# Side-chain chemistry of a minibinder for a VapC toxin

A binder for a partly hydrophobic protein surface must cover aromatic and aliphatic side chains while accommodating the polar groups beside them, which are costly to remove from water. Here that problem is posed by a mostly helical site on a VapC family toxin from a type II toxin-antitoxin system of Novosphingobium.

Target sequence: MAILIDSSVWIDHFRSPIDAIAGQILAGDVRMHRFVIGELALGSLPDRARFLRFLHALPSIPPSDHEALLAFIGEAALDNKGVGFVDAHLLKACADHGLMLWTHDRRLAEQAERLGLLHTA

Starting minibinder, 64 residues: MSEFLESMTLEELEQFIEDYVEEFGDEAKAAYREVIDEADSPEARREGLQRIILVLRLQELQRQ

Folding the sequences together gives this model.
């Protein structure tokens, strides 16, 4: 099953390497999203140039149309759940592309689970 | 996939991995052999080699 890895998992990996990420890449299951790259680029990146090149080399899911995202937020009842705008994009990307979301953010994980989109490690 | 990785021929990908394997040892060799043994088309082989290169690059970043 292909998975979309969010910023929280990537950040945790830099602090303490997560062996499962390499296994998922080797299996061909990892997908990237440009908004995840954007969030990571705003933070402190180790070896910034090499890390950004690595992230851009992963298979990427295109962002959704803005109006379609707004409709999805309403349809999935994502308002007032403690998830952000990028989080909503990631959930919609998972729903549209048959992906499961890997996140360490508790509130995002709760919404992903409710929608049947949560990757369990 | 990066434009760089997708522009490489199978021969170039194999050479790149062989250079890395000398540096990283038996685990990289085992992964490379598994890709070669399991691929049943040139396209599957290319995709497997590209994934190995991605894993090696991630591991290199972790050593920094």
């Amino acid at each position: 099953m292909a998975i979309l890895i969010d910023s929280s998992v990537w950040i945790d990996h830099f602090r303490s390497p997560i062996d499962a990420i390499a296994g998922q890449i080797l299996a061909g299951d990892v997908r990237m999203h440009r908004f995840v790259i954007g969030e990571l680029a705003l933070g402190s990146l180790p070896d910034r140039a090499r890390f950004l090149r690595f992230l851009h080399a992963l298979p990427s899911i295109p962002p959704s149309d803005h109006e379609a995202l707004l409709a999805f937020i309403g349809e999935a009842a994502l308002d007032n759940k403690g998830v952000g705008f990028v989080d909503a994009h990631l959930l919609k990307a998972c729903a549209d592309h048959g992906l499961m979301l890997w996140t360490h953010d508790r509130r995002l994980a709760e919404q992903a689970e409710r929608l049947g989109l949560l990757h369990t490690a | 996939m990066s434009e760089f990785l997708e522009s490489m021929t199978l021969e170039e990908l194999e050479q790149f991995i062989e250079d890395y394997v000398e540096e990283f040892g038996d685990e990289a060799k085992a992964a490379y052999r598994e890709v070669i043994d399991e691929a049943d088309s040139p396209e599957a082989r290319r995709e497997g080699l590209q994934r190995i290169i991605l894993v090696l690059r991630l591991q290199e970043l972790q050593r920094q």

All structures are predicted, and the effect of each substitution is inferred from computation rather than measured. Each candidate is made from, and compared with, the best sequence so far, called the working design. Residues belong to the binder unless assigned to the target.

## 1. Positions 2, 5 and 58

Ser2 to Glu, Leu5 to Phe and Leu58 to Lys are together predicted to be neutral. Leu58, in helix 4, lies against target His13 and Phe54, whereas none of the new residues keeps a stable contact. The binder adopts a different pose, so the result says little about lysine in the original arrangement. The starting design is retained.

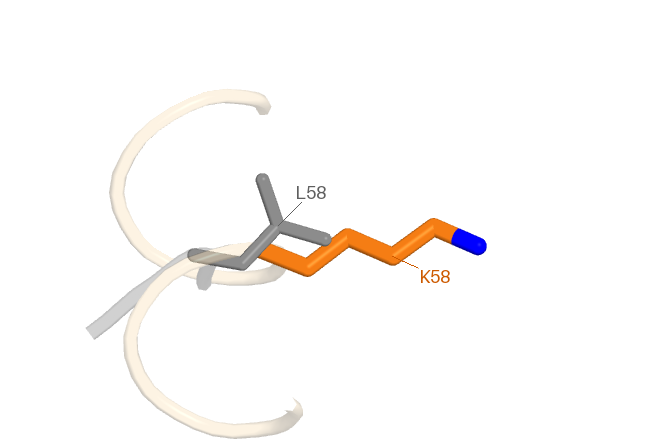
Leu58 to Lys, with the old binder laid onto the new pose, the old side chain gray and the new orange; target residues, blue in other close-ups, are too distant to draw. Each close-up shows one of several predicted models, with close polar atoms joined by dashes; the text counts only contacts that most of the models share.

## 2. Positions 1, 2 and 58

With Met1 to Asn, Ser2 to Ala and Leu58 to His, the candidate ranks worse and is dropped. It cannot be placed reliably, leaving the fate of Met1's backbone hydrogen bond to target Ala57 unknown. Histidine may be too polar to replace leucine against target Phe54, although its effect is not isolated.

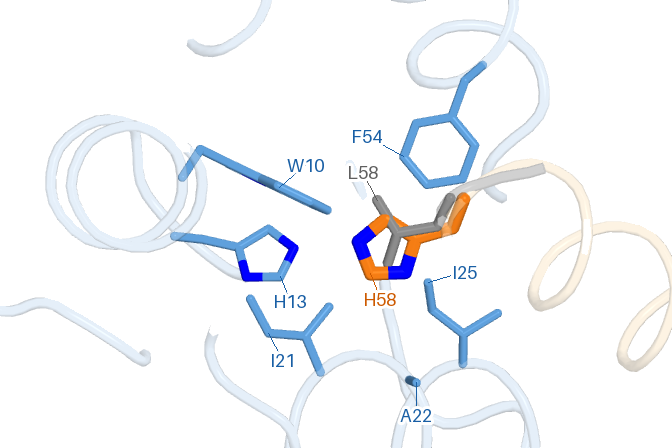
Leu58 to His, with target His13, Ile25 and Phe54.

## 3. Positions 51 and 58

Arg51 to Gln and Leu58 to Arg give a far poorer predicted binder, which is discarded. In the working design, Arg51 of helix 4 lies along target Leu26, Ala27 and Gly28 and hydrogen-bonds to the backbone of that leucine. Shortening it while adding charge at position 58 plausibly disturbs both patches, but there is no dependable pose to confirm this.

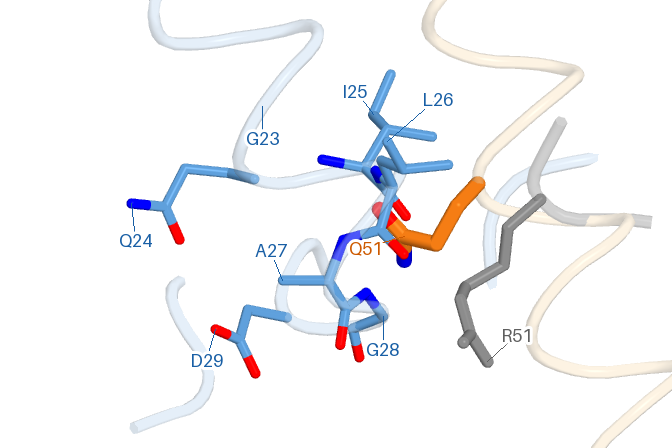
Arg51 to Gln, laid onto the earlier design's pose, with target Leu26, Ala27 and Gly28.

## 4. Position 2

Ser2 to Pro is predicted to be beneficial and enters the working design. Serine, in the N-terminal loop, only grazes target Ala57, and proline makes no lasting contact, although Tyr32 now meets target Leu26. Proline's restricted backbone may help by ordering the terminus.

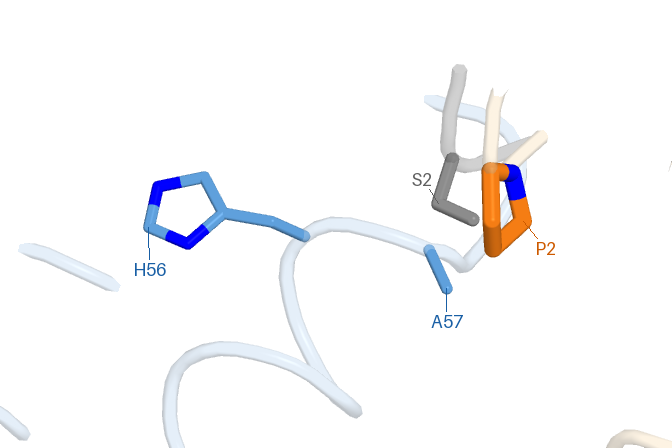
Ser2 to Pro, with target His56 and Ala57.

## 5. Positions 27, 58 and 62

After Glu27 to Gln, Leu58 to Met and Gln62 to Glu, the modelled interaction gets stronger, and all three are kept. Met58 retains target His13 and Phe54 and also reaches target Trp10, Phe14, Ile21, Ala22 and Ile25. Its longer, flexible chain appears to fit this largely hydrophobic pocket better than branched leucine. Credit may be shared, however: Glu62 preserves a hydrogen bond to target His13 and adds contact with target Phe14. Gln27 has no stable partner.

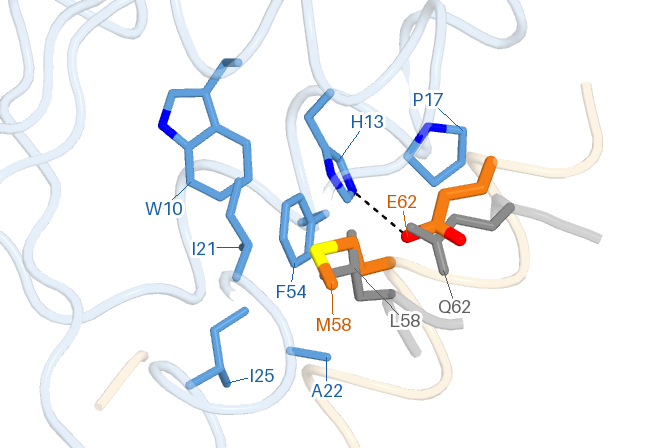
Leu58 to Met and Gln62 to Glu, with target Trp10, His13, Pro17, Ile25 and Phe54.

## 6. Positions 54, 60 and 62

Leu54 to Gln, Glu60 to Ser and Glu62 to Leu, all in helix 4, are predicted to be severely damaging and are rejected. Position 54 trades nonpolar contact with target Ile25 and Ala57 for a hydrogen bond to the latter's backbone. Ser60 loses the salt bridge to target Arg50, and Leu62 cannot hydrogen-bond to target His13. Any of these losses could contribute.

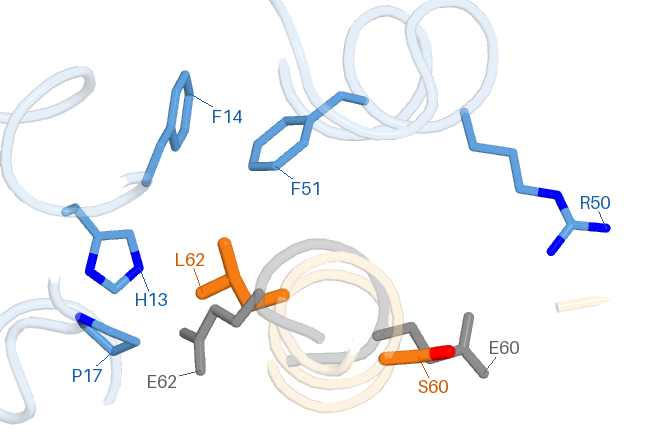
Glu62 to Leu and Glu60 to Ser, with target His13, Phe14, Pro17, Arg50 and Phe51.

## 7. Positions 54, 57 and 59

The candidate carrying Leu54 to Ile, Arg57 to Met and Gln59 to Thr ranks better and becomes the working design. Ile54 adds contact with target Phe54. Where Arg57 only brushes that ring, Met57 rests against target Arg53, Phe54 and Ala57, probably helped by having no positive charge beside the target arginine. Thr59 stays off the interface, and the gain comes despite loss of the Glu60 salt bridge.

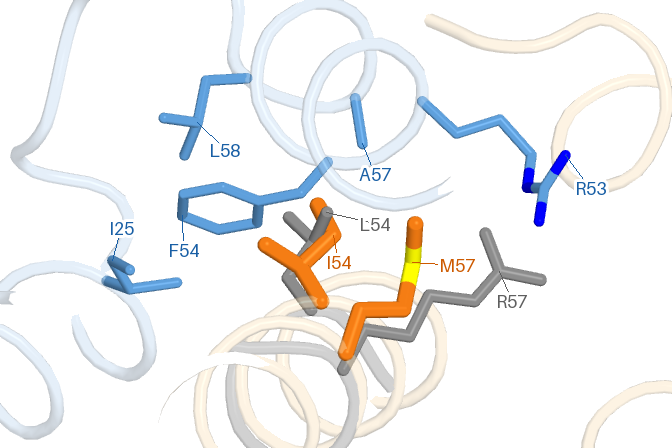
Leu54 to Ile and Arg57 to Met, with target Ile25, Arg53, Phe54 and Ala57.

## 8. Positions 14, 20 and 26

Glu14 to Ile, Tyr20 to Asn and Asp26 to Pro yield a better predicted binder and are carried forward. These positions, in helices 2 and 3, have no stable target contact before or after. The benefit may be indirect, since Gln27 leaves target Leu26 and hydrogen-bonds to the backbone of target Asp19 and Gly23.

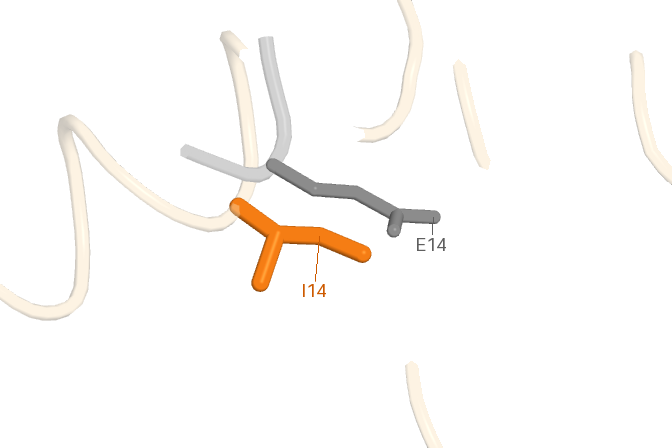
Glu14 to Ile, with no target residue near enough to draw.

## 9. Positions 27, 51 and 58

Combining Gln27 to Arg, Arg51 to Asn and Met58 to Tyr ranks far worse, so the working design stands. No reliable pose emerges. Tyrosine may be too bulky and rigid for the methionine's pocket, but Gln27's hydrogen bonds and Arg51's contacts around target Leu26 are also at stake.

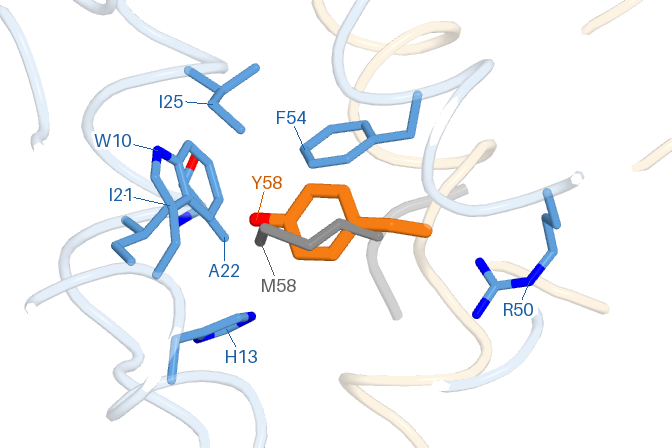
Met58 to Tyr, with target Trp10, His13, Ile25 and Phe54.

## 10. Positions 4 and 61

With Phe4 to Glu and Leu61 to Trp, the modelled interaction gets weaker, and neither is kept. Glu4, in helix 1, loses phenylalanine's contact with target Arg53. Leu61 sits among target Phe14, Arg50, Phe51 and Phe54; tryptophan gives up the last of these while reaching target Pro46 and hydrogen-bonding to the backbone of target Asp47. Met58 and Glu62 both lose target Phe14, suggesting that the large ring disturbs its neighbours.

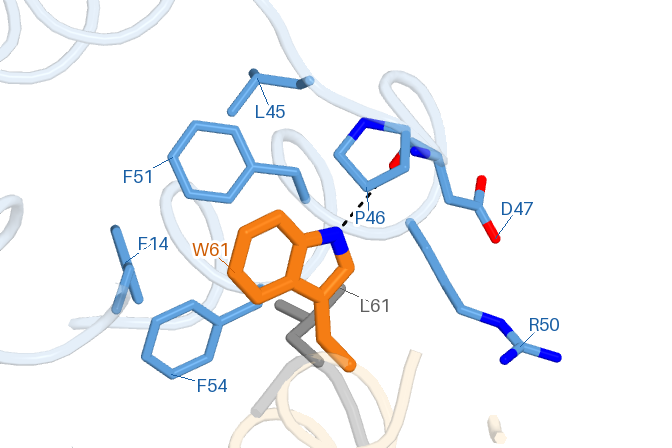
Leu61 to Trp, with target Phe14, Pro46, Asp47, Phe51 and Phe54.

## 11. Positions 16 and 36

Phe16 to Arg and Ile36 to Leu are predicted to be tolerated, without advantage. Neither position, in helices 2 and 3 respectively, engages the target with either side chain. The working design is unchanged.

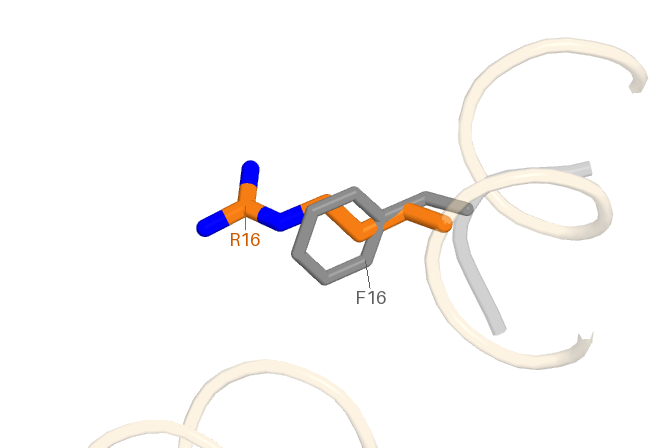
Phe16 to Arg, with no target residue in drawing range.

## 12. Position 46

Arg46 to Lys ranks about the same and is not adopted. It conserves a positive charge on a part of helix 4 outside the interface. Gln27 exchanges its hydrogen bond to target Asp19 for contact with target Leu26, at no apparent cost.

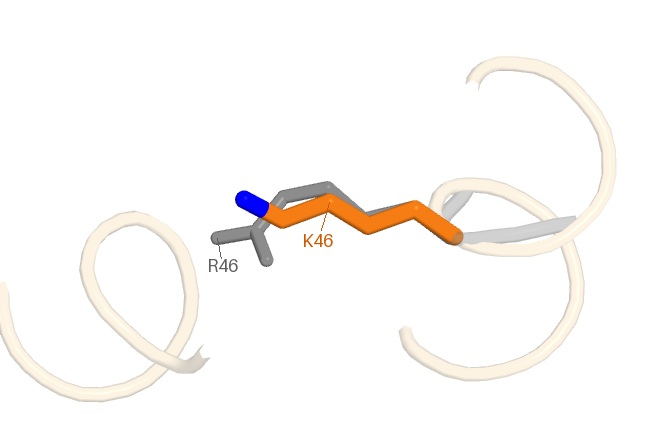
Arg46 to Lys, with no target residue close enough to show.

## 13. Positions 52 and 56

Ile52 to Val and Leu56 to Gln are predicted to be advantageous and join the working design. The smaller valine only skims target Leu26, which isoleucine contacts more fully, and position 56 remains off the interface. Gln27 also loses its hydrogen bonds to the target backbone. The contacts do not explain this improvement.

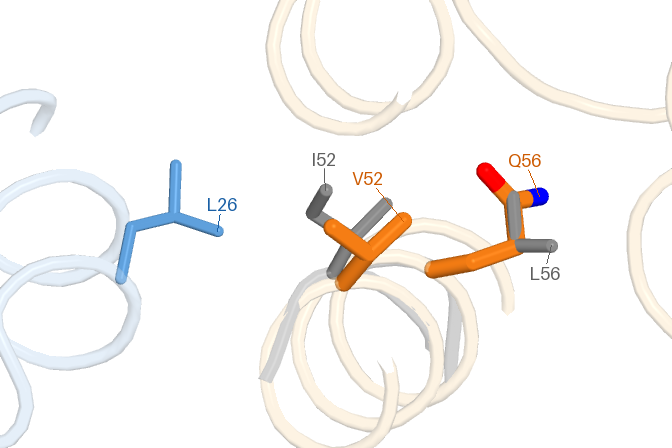
Ile52 to Val and Leu56 to Gln, with target Leu26.

## 14. Positions 4, 23 and 35

Phe4 to Trp, Glu23 to Tyr and Val35 to Ala strengthen the modelled interaction and are retained. Phe4 by now has no lasting contact, whereas Trp4 lies against target Arg53, a reasonable partner for a broad aromatic ring. Positions 23 and 35 do not engage the target, but Gln27 regains its hydrogen bonds and Ile54 reaches target Leu58, so tryptophan cannot take sole credit.

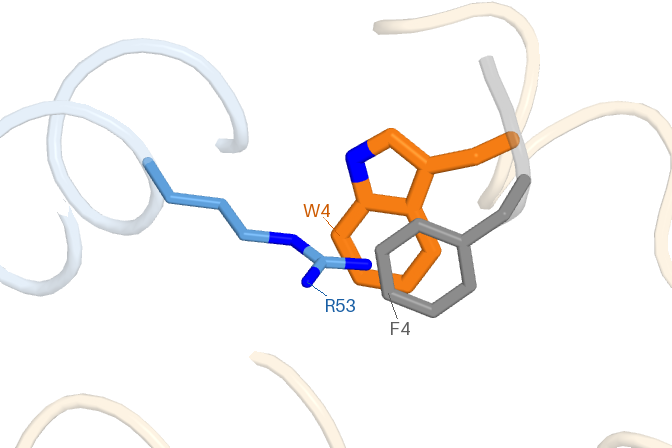
Phe4 to Trp, with target Arg53.

## 15. Position 27

Gln27 to Ile is predicted to be deleterious, and glutamine stays. Isoleucine has no amide to hydrogen-bond with the backbone of target Asp19 and Gly23, and makes only glancing contact with target Ala22. Trp4 also loses target Arg53. This isolated substitution suggests that a hydrogen-bond donor suits this part of helix 3.

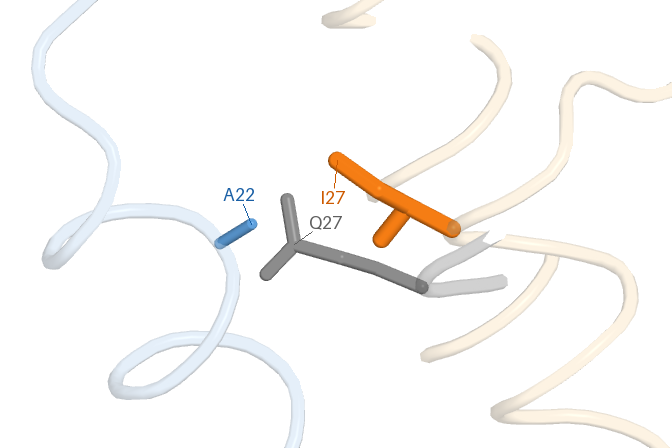
Gln27 to Ile, with the old binder laid onto the new pose and target Ala22 shown.

## 16. Positions 5, 31 and 61

Leu5 to Pro, Ala31 to Asp and Leu61 to Met produce a much poorer predicted binder, which is set aside. Met61 keeps leucine's partners. Asp31, however, puts a charge where alanine meets target Leu26, and Pro5 loses a marginal contact with target Ala57 and may distort helix 1. Pro2's contact with that alanine and Gln27's hydrogen bonds also disappear, so the cause remains uncertain.

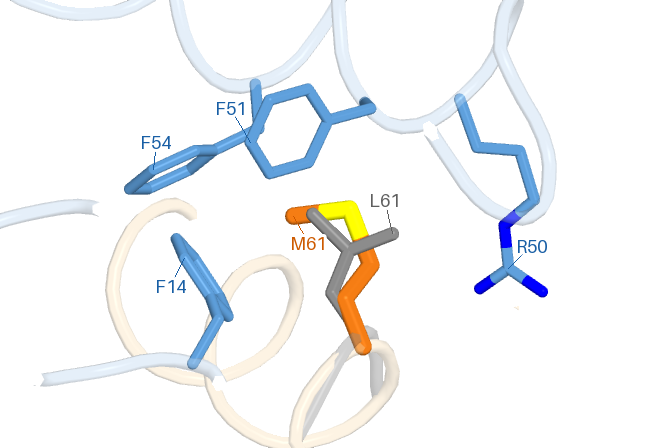
Leu61 to Met, with target Phe14, Arg50, Phe51 and Phe54.

## 17. Positions 2, 4 and 57

With Pro2 to Trp, Trp4 to Phe and Met57 to Lys, the candidate ranks far worse and is rejected. Pro2 now contacts target His56 and Ala57, of which tryptophan keeps only the alanine. Phe4 loses target Arg53, and Lys57 loses both target Arg53 and Phe54. Like the original arginine at position 57, lysine may be disfavoured by the target's nearby positive charge.

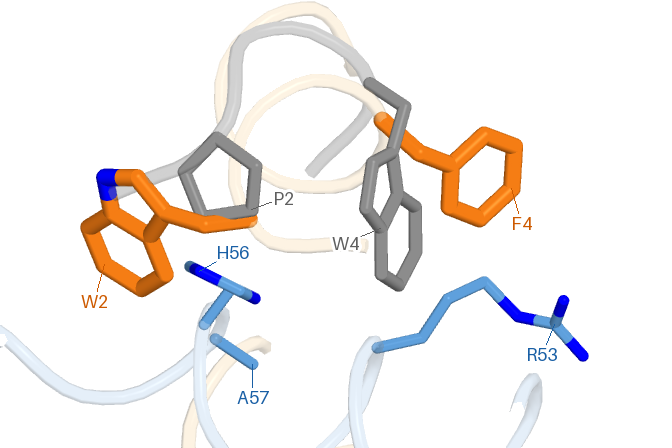
Pro2 to Trp and Trp4 to Phe, with target Arg53, His56 and Ala57.

## 18. Positions 27, 52 and 62

Gln27 to Glu, Val52 to Ile and Glu62 to Leu make the modelled interaction much weaker and are not kept. Glu27 and Ile52 both lie against target Leu26, but Gln27's hydrogen bonds are gone, consistent with a carboxylate's inability to donate them. Leu62 keeps glutamate's neighbours but, as in candidate 6, loses the hydrogen bond to target His13.

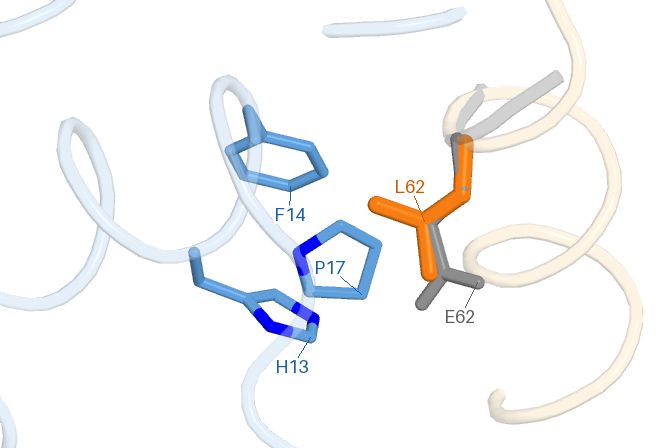
Glu62 to Leu, with target His13, Phe14 and Pro17.

## The resulting design and the preferences of the site

Candidate 14 is the best overall, ranking far better than the starting design, with a confidently predicted interface.

Final sequence: MPEWLESMTLEELIQFIEDNVEYFGPQAKAAYREAIDEADSPEARREGLQRVIIVQMMTELERQ

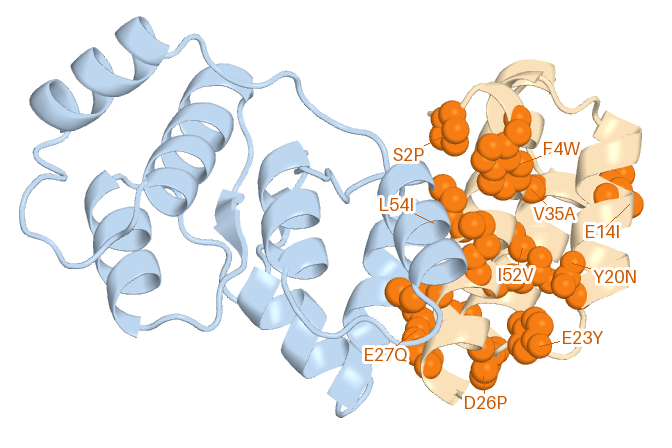
The final complex, with the target pale blue, the binder pale orange and side chains that differ from the start as orange spheres.

The predictions favour an aliphatic face on helix 4. Met58 occupies the pocket lined by target Trp10, His13, Phe14, Ile21, Ala22, Ile25 and Phe54. Ile54, Met57 and Leu61 surround target Phe54, while Val55 covers target Ala22, Ile25 and Leu26.

Around this core, they favour hydrogen-bonding side chains: Gln27 for the target backbone and Glu62 for target His13. Glu60 pairs with target Arg50, although one improvement occurs without that bridge. Arg51 and the small Ala31 meet target Leu26, aromatic Trp4 lies against target Arg53, and Pro2 sits by target His56 and Ala57.

Candidates fare worse with rings at positions 58 or 61, lysine at 57, glutamine at 54, aspartate at 31, shorter amides at 51, or aliphatic replacements at 27 or 62. Most of these substitutions come in groups, so the evidence for individual residues is clearest for Pro2 and Gln27. Overall, the predictions favour moderately sized nonpolar side chains at the centre of the site, with hydrogen-bonding partners preserved at its rim.